# Interface substitutions in a nanobody designed against a Clostridium STAS domain

The site on this Clostridium STAS domain-containing protein posed a problem of mixed chemistry. Its strands and loops placed aliphatic and aromatic side chains beside charged ones, so a nanobody had to cover nonpolar surface without burying polar groups unpaired. All structures and outcomes described here were predicted computationally, and none was measured.

Target sequence: MFLKDGNYNEFGIEVSFNEFELYLNEISEETITLDIHGIVQTQVTFEQFCWYINEYKHSNKRTLVLEDLTESICSVFIDMKDIKHIIKGVHFYEDSYILILKHNIMYRLIVEY

Starting nanobody: DVQLVESGGGLVQPGGSLRLSCAASESISGILFMAWYRQGPGEQRELVAVIIDGRFPFYADSVKGRFTISRDNAKNMVYLLMSNLRPEDTAVYYCNRDRDGPWGQGTQVTVSS

Computed backbone of the complex, before any changes:
């Protein structure tokens, strides 16, 4: 982590995808709310969260998939090349991760304990 | 360090509007978080609004629907448009990117009849 106590940002800490991946494993099967901000603003709730990465060999495309373990009809697909920043929330954003994507899209991943 | 200078405060009647400005001495286009804080008499400084990646605003519950944060990267400016002001909005308002960074002088907003 690049941040020190003197440079600590109270809103969040930018993290790698590997650190985010560890977090996704930690919150598997928890209740997760995904806030989606783009052209439209909406929320999706996964009662039993799961995730995986699809690789499309023909196009070299990698897609992060977020969905409900009990139903696949509520799936969110994120093209991994579109992820600009991954932010671990602190203080005000605690219990969440923020994904900043290309094209003015933001996802906020909130654990409902 | 980036110097941040707040302006635009003043005396206003309840229900009135003000636009606060925050001028940065350096480019803010690469700064992920920019925020407005306020401190009322005898109170601790509190977060009012934050704008993430210059595009995604978040607001304290007390100001949601009344205040709008925005950023102009070309002008190195951050704004807080305050409308429907109330006496409890009376405070010195500060712009900052980092909780631990140096604070400017702030700009006084006074809401009274």
């Amino acid at each position: 982590m690049f941040l020190k106590d003197g440079n600590y940002n109270e809103f969040g800490i930018e993290v790698s995808f590997n650190e985010f991946e560890l977090y996704l494993n930690e919150i598997s099967e928890e209740t997760i709310t995904l806030d989606i901000h783009g052209i439209v603003q909406t929320q999706v709730t996964f009662e039993q969260f799961c995730w995986y990465i699809n690789e499309y060999k023909h196009s070299n495309k990698r897609t992060l998939v977020l969905e409900d373990l009990t139903e696949s009809i509520c799936s969110v697909f994120i093209d991994m090349k579109d992820i600009k920043h991954i932010i671990k929330g602190v203080h005000f954003y605690e219990d969440s991760y923020i994904l900043i994507l290309k094209h003015n899209i933001m996802y906020r991943l909130i654990v409902e304990y | 360090d980036v110097q941040l200078v707040e302006s635009g405060g003043g005396l206003v009647q309840p229900g009135g509007s003000l636009r606060l400005s925050c001028a940065a001495s350096e480019s803010i286009s690469g700064i992920l978080f920019m925020a407005w804080y306020r401190q009322g008499p005898g109170e601790q400084r509190e977060l009012v609004a934050v704008i993430i990646d210059g595009r995604f605003p978040f607001y304290a519950d007390s100001v949601k629907g009344r205040f709008t944060i925005s950023r102009d990267n070309a002008k190195n400016m951050v704004y807080l448009l305050m409308s429907n002001l109330r006496p409890e909005d009376t405070a010195v308002y500060y712009c900052n990117r980092d909780r631990d960074g140096p604070w400017g002088q702030g700009t006084q907003v006074t809401v009274s009849s």

Residues are numbered sequentially along each chain, not by an antibody scheme. Each variant was made from the best design so far and compared with it.

## CDR1 and CDR2 against the target strands

F33P replaced a CDR1 phenylalanine that lay against target Phe11, Gly12 and Ile87. The variant ranked lower than the starting design and had no reliably modelled pose. Proline removed the aromatic surface and may also have distorted the loop.

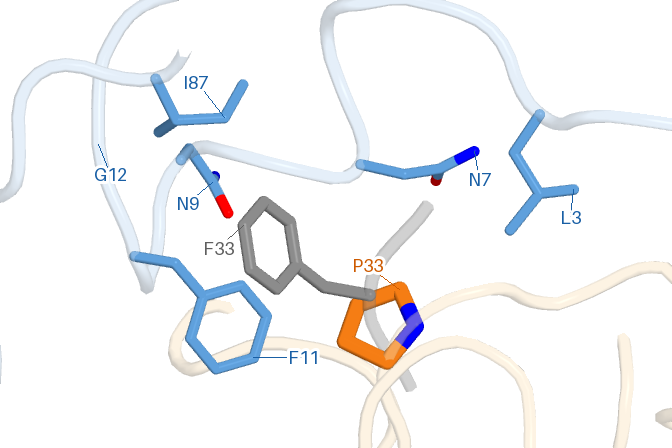
F33P near target Phe11, Gly12 and Ile87, with the old side chain in gray, the new one in orange and target residues in blue. Dashes in these pictures mark polar contacts in a single prediction; the discussion ignores those that don't recur across predictions.

L32G and R55D were combined. In CDR1, Leu32 had touched target His85 and Ile87, while Arg55 in CDR2 had hydrogen-bonded to target Asn104 and sat near the like-charged Lys84. The pair was expected to reduce affinity. No dependable complex emerged; lost leucine packing was a plausible cause, but could not be separated from the charge reversal.

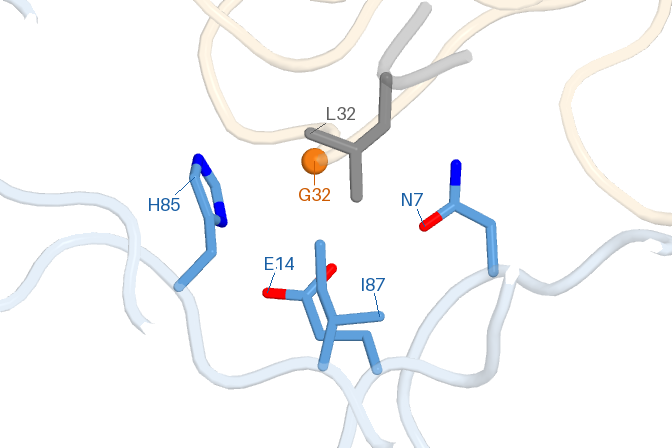
L32G beside target His85 and Ile87.

F56E put a carboxylate in place of the CDR2 ring that contacted target Ile100, Asn104, Ile105 and Met106. It ranked lower, leaving the starting design in place. Its pose was uncertain, probably because a charged group suited this largely nonpolar patch poorly.

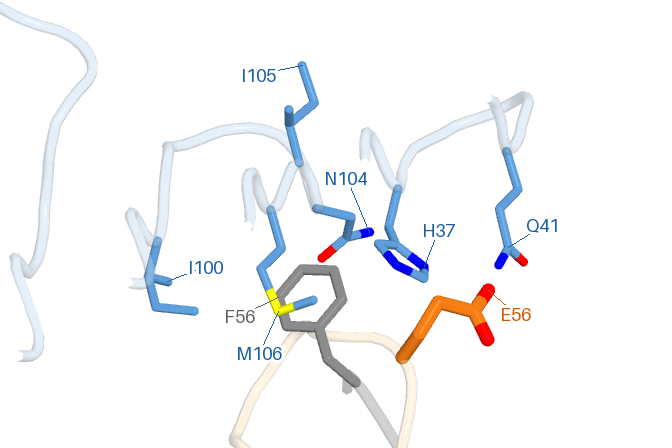
F56E laid onto the earlier design's pose, near target Ile100, Asn104, Ile105 and Met106.

G54E and Y59E introduced acids at CDR2 positions that had no persistent target contact. This variant ranked higher and became the best design so far. Glu54 made no lasting contact and Glu59 only grazed target Phe92, but the pose shifted. Binder Leu32 gained target Phe2 and lost His85, binder Phe33 gained target Leu3 and Tyr93, and binder Asp53 gave up its salt bridge to target Lys84 and its contact with Ile100. The glutamates' own contacts did not explain the gain, which may have come from the repositioning.

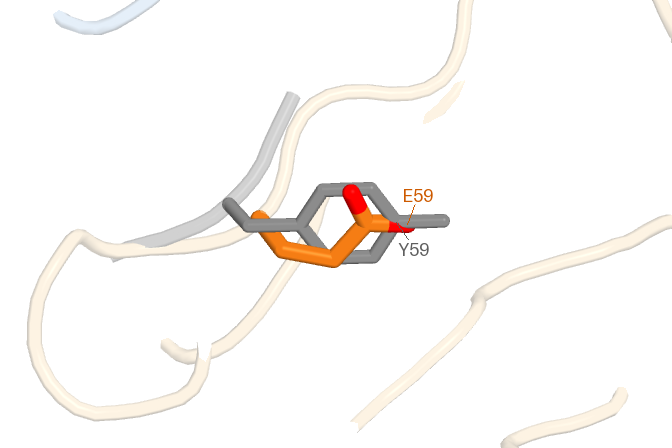
Y59E, with the old binder laid onto the new pose and no target residue close enough to be drawn.

G30S, L32I and I52F altered both loops. Binder Gly30 had brushed target Phe2, Leu32 had contacted target Phe2, Leu3, Ile87 and Ile100, and binder Ile52 had rested on target Tyr93 and Ile98. The combination ranked far lower and could not be placed with confidence. Losing glycine's flexibility or adding a β-branch might have disturbed CDR1, although no substitution was isolated.

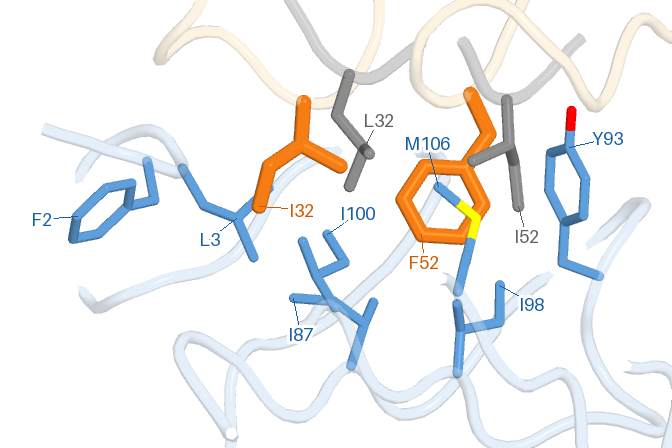
L32I and I52F among target Phe2, Leu3, Ile87, Tyr93 and Ile98.

## CDR3 and the charged loop residues

I51L in CDR2 accompanied R99L and G101N in CDR3. Binder Arg99 had formed a salt bridge and a backbone hydrogen bond with target Glu10, whereas binder Ile51 and Gly101 only skimmed target Tyr93 and Lys4, respectively. These substitutions were expected to reduce affinity greatly, and no reliable pose was obtained. Leucine cannot pair with a carboxylate, making the lost salt bridge a likely but unproven cause.

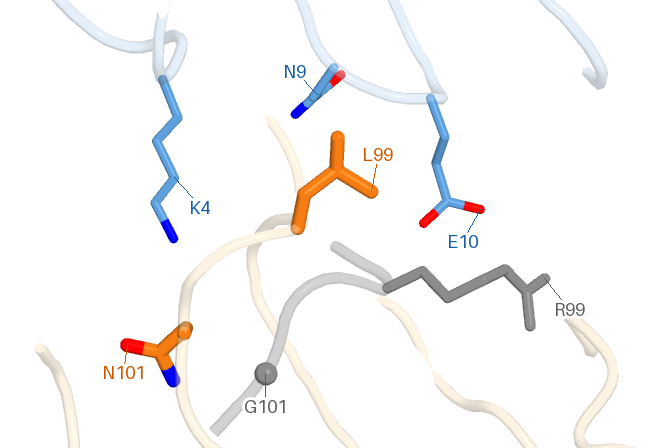
R99L and G101N laid onto the earlier design's pose, near target Lys4, Asn9 and Glu10.

## The surface around target Tyr93 and His37

I52F was next combined with S29A and F58V. Ser29 in CDR1 had no stable contact; in CDR2, Ile52 lay on target Tyr93 and Ile98, and Phe58 on target Phe92 and Tyr93. The variant ranked higher, and all three substitutions were carried forward. Binder Phe52 kept the isoleucine's partners, reached target Ile100 and Met106, and made a backbone hydrogen bond to Tyr93. Binder Val58 retained its aromatic neighbours, and binder Phe56 gained target Ile98. Fuller packing at position 52 plausibly contributed, though the credit could not be divided. Evidently I52F was not harmful in every context.

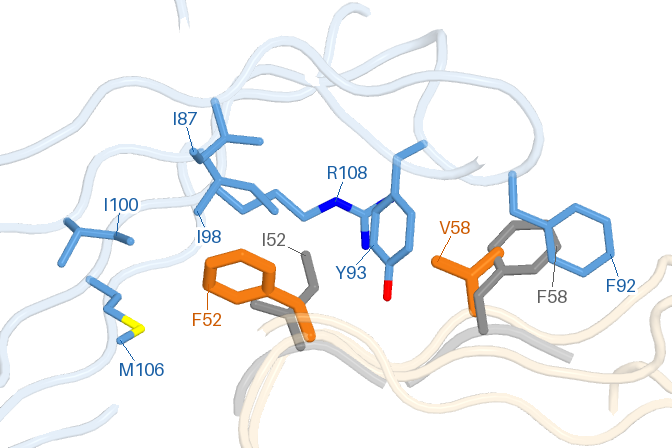
I52F and F58V against target Phe92, Tyr93, Ile98, Ile100 and Met106.

F56K replaced the binder ring now surrounded by target Asp35, His37, Ile98, Met106, Tyr107 and Arg108, at a position with a backbone hydrogen bond to Tyr93. A large reduction in affinity was predicted, with no trustworthy pose. Lysine presumably could not reproduce the flat packing surface, and may have been repelled by target Arg108.

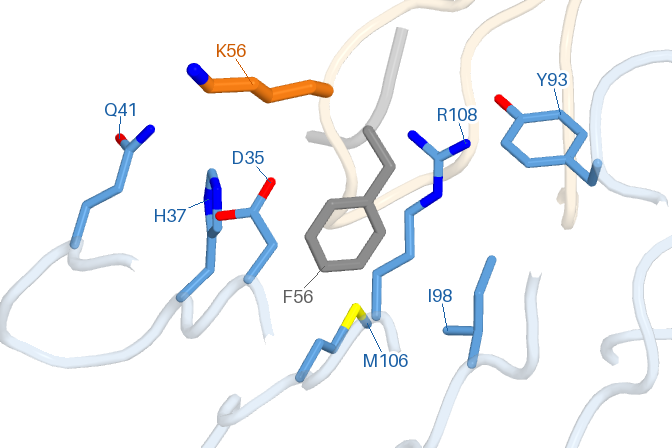
F56K laid onto the earlier design's pose, among target Asp35, His37, Ile98, Met106 and Arg108.

R55A shortened a CDR2 arginine that had hydrogen-bonded to target Asn104 and the His37 backbone while lying against His37 and Met106. The substitution was expected to enhance affinity and was retained. Ala55 touched only target His37, but binder Leu32 gained target Met1 and Ile100, and binder Phe33 gained target Ile87. Removing the long side chain may have let CDR1 settle more closely, outweighing the lost hydrogen bonds.

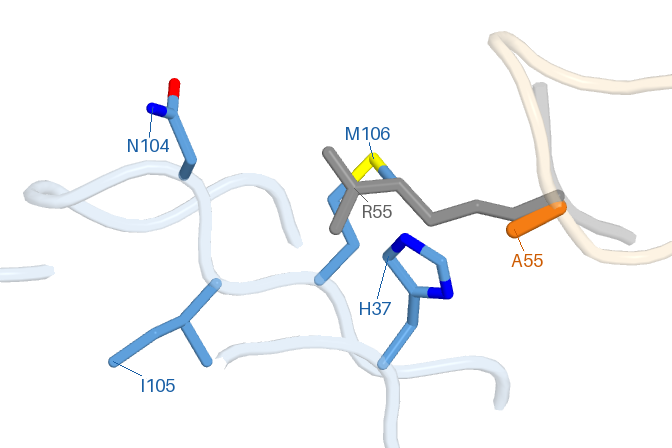
R55A beside target His37, Asn104 and Met106.

F33W enlarged the CDR1 ring lodged among target Leu3, Phe11, Gly12, Ile87 and Tyr93. It ranked far lower than the best design so far. The complex was not confidently modelled, and the indole was probably too large for this space.

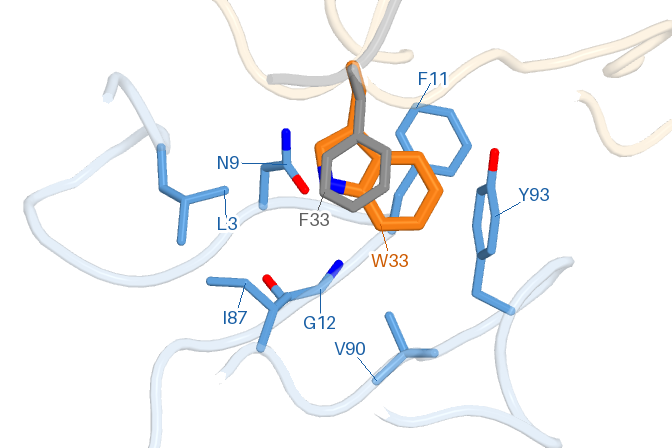
F33W laid onto the earlier design's pose, among target Leu3, Phe11, Gly12, Ile87 and Tyr93.

A55N added an amide where binder Ala55 met target His37. Predicted affinity fell sharply, and the pose became uncertain. Size alone was an unlikely cause, since earlier designs had accommodated arginine. A polar group held close to the backbone may have lacked partners or altered the CDR2 turn.

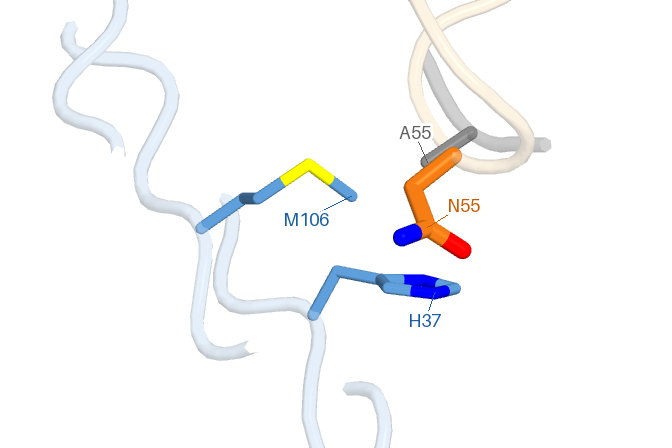
A55N laid onto the earlier design's pose, beside target His37 and Met106.

F52Y added a hydroxyl to the CDR2 ring covering target Ile98, Ile100 and Met106. The variant ranked much lower. Tyr52 preserved those contacts and the backbone bond to target Tyr93, and binder Arg97 gained a salt bridge to target Asp5. However, binder Leu32 lost target Met1, Ile87 and Ile100, suggesting that the hydroxyl disrupted neighbouring nonpolar packing.

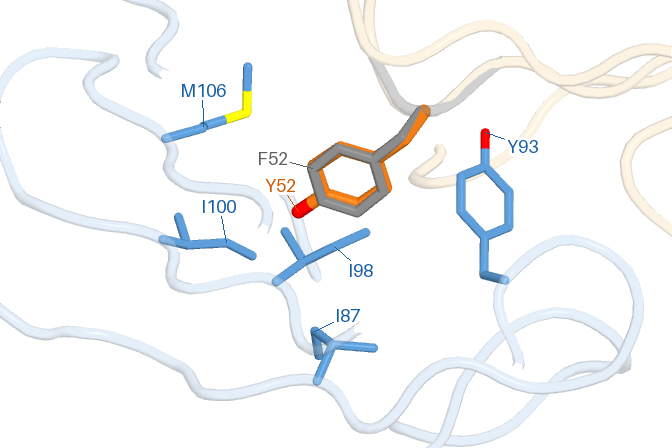
F52Y near target Ile87, Tyr93, Ile98, Ile100 and Met106.

## The target N-terminus and the CDR2 face

G30E was paired with F56Y. Binder Gly30 had shared a main-chain hydrogen bond with target Phe2, and binder Phe56 had occupied the pocket lined by target Asp35, His37, Ile98, Met106, Tyr107 and Arg108. The pair was expected to reduce affinity greatly. Glu30 scarcely reached target Phe2, while Tyr56 hydrogen-bonded to the backbone of target Asp35 and Arg108 but lost Met106 and Tyr107. Binder Phe52 gained packing against target Tyr93, yet binder Phe33 lost target Ile87 and binder Asp98 lost its salt bridge to target Lys4. Either substitution could have been responsible.

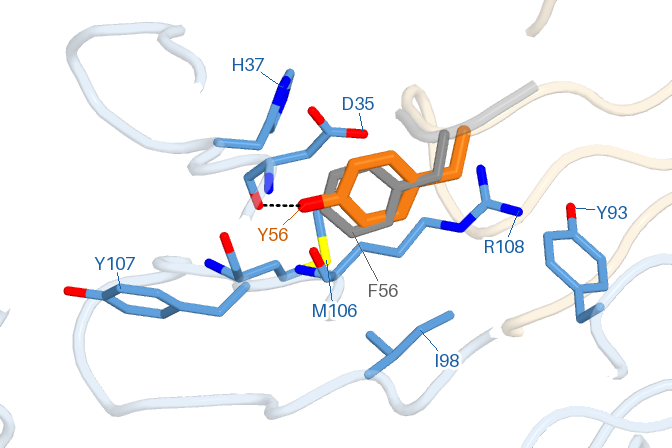
F56Y among target Asp35, His37, Met106, Tyr107 and Arg108.

I31V, I51T and F56L changed the same ring together with binder isoleucines that lightly touched target Phe2 and Tyr93, respectively. This variant ranked far lower. The light contacts persisted, but Leu56 kept only target His37, Arg108 and the backbone bond to Tyr93. Binder Phe33 lost target Leu3 and Ile87, and binder Asp98 again lost target Lys4. An underfilled pocket was the simplest interpretation, although F56L was not tested alone.

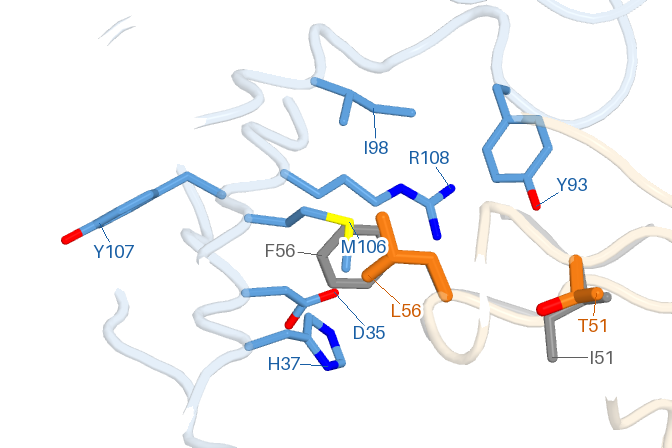
F56L and I51T near target His37, Tyr93, Ile98 and Arg108.

G30L placed a bulky side chain on the CDR1 residue whose backbone bonded to target Phe2. A steep loss of affinity was predicted, and no dependable pose remained. As the G30E variant also suggested, this close approach may have required glycine's small size or flexibility.

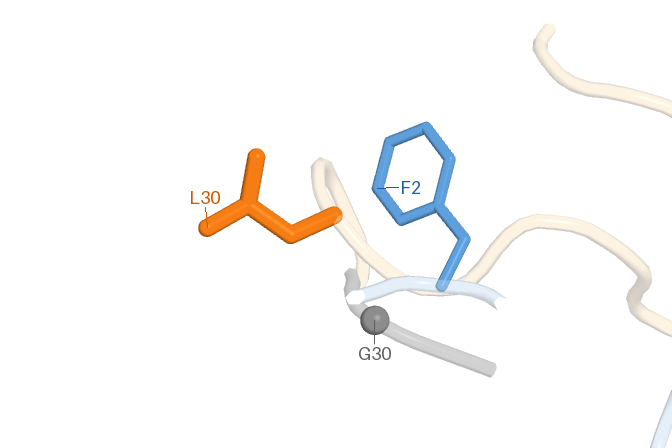
G30L beside target Phe2.

V50T and F52S made CDR2 more polar. Val50 had contacted target Phe11, Phe92 and Tyr93, Phe52 had covered target Ile98, Ile100 and Met106, and both had backbone bonds to Tyr93. The variant ranked far lower and could not be positioned reliably. Together, the hydroxyl-bearing side chains probably matched this hydrophobic surface poorly.

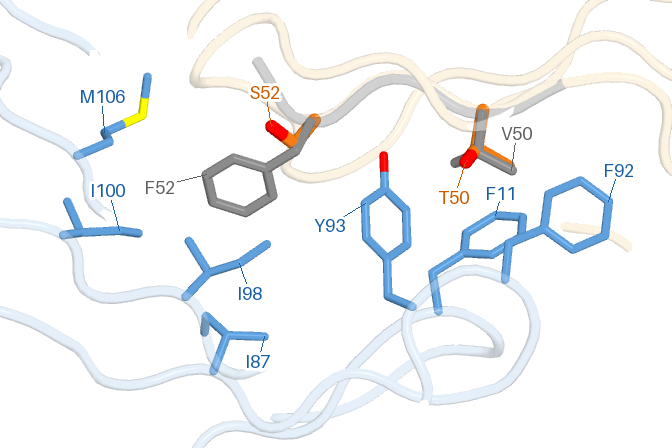
V50T and F52S laid onto the earlier design's pose, near target Phe11, Phe92, Tyr93, Ile98 and Ile100.

## CDR2 beside target Met106

D53Q neutralised the binder aspartate that leaned on target Met106. The ranking was essentially unchanged, and the substitution was not adopted. Gln53 made the same contact, suggesting that the charge was dispensable in this pose.

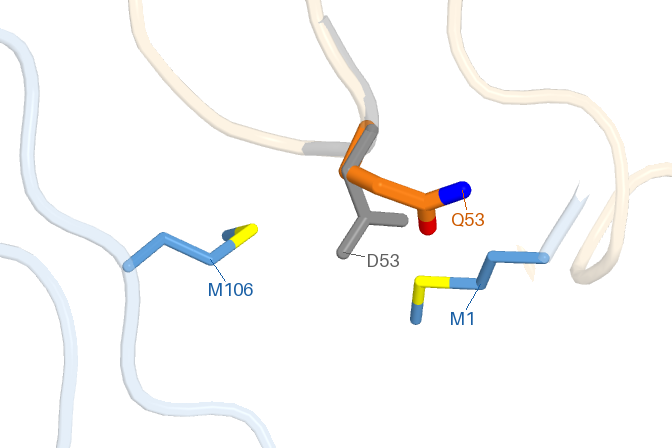
D53Q near target Met1 and Met106.

D53R reversed the charge of that aspartate beside target Met106. Affinity was expected to stay about the same, and Asp53 was kept. Arg53 contacted target Ile100 as well as Met106, while binder Leu32 lost target Ile87. The position was probably exposed enough to accept either charge.

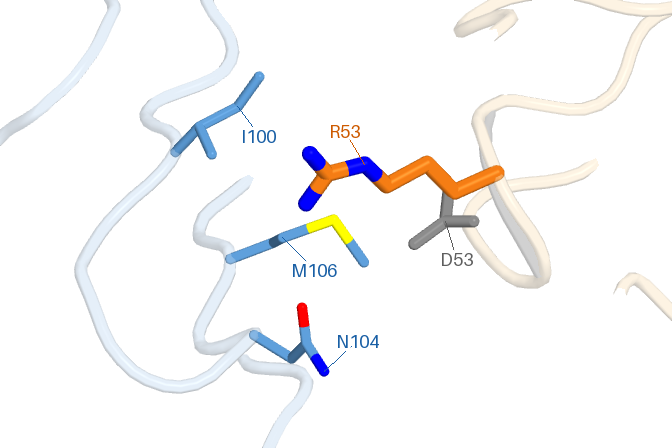
D53R near target Ile100, Asn104 and Met106.

## The complete interface

The overall best design carried S29A, I52F, G54E, R55A, F58V and Y59E. It ranked far higher than the starting nanobody, and its interface was predicted with confidence.

Final nanobody: DVQLVESGGGLVQPGGSLRLSCAASESIAGILFMAWYRQGPGEQRELVAVIFDEAFPVEADSVKGRFTISRDNAKNMVYLLMSNLRPEDTAVYYCNRDRDGPWGQGTQVTVSS

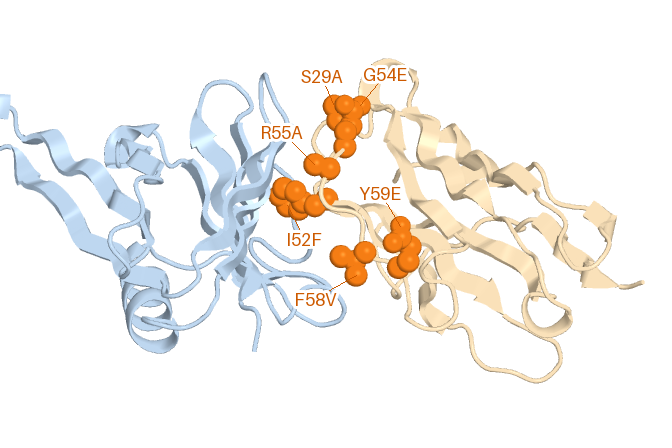
The whole final complex, with the target in pale blue, the binder in pale orange and side chains that differ from the start as orange spheres.

The predictions favored a closely fitted hydrophobic centre, with phenylalanine at binder positions 33, 52 and 56. These rings met target Phe11 and Ile87, the Ile98/Ile100/Met106 patch and the pocket beside His37, respectively, supported by binder Leu32, Val50 and Val58. At the rim, the preferred binder had Gly30 against the target Phe2 backbone and Ala55 against target His37. It also kept complementary charges in CDR3, with Arg99 facing target Glu10, and Asp98 and Asp100 facing target Lys4. Binder position 53 accepted acidic, neutral polar and basic side chains.

The predictions disfavored proline or tryptophan at binder position 33, tyrosine at 52, either charge at 56, leucine at 30 and asparagine at 55. Tyrosine or leucine at 56, small polar residues at 50 and 52, and removal of Arg99 were also disfavored, though they were tested only in combinations.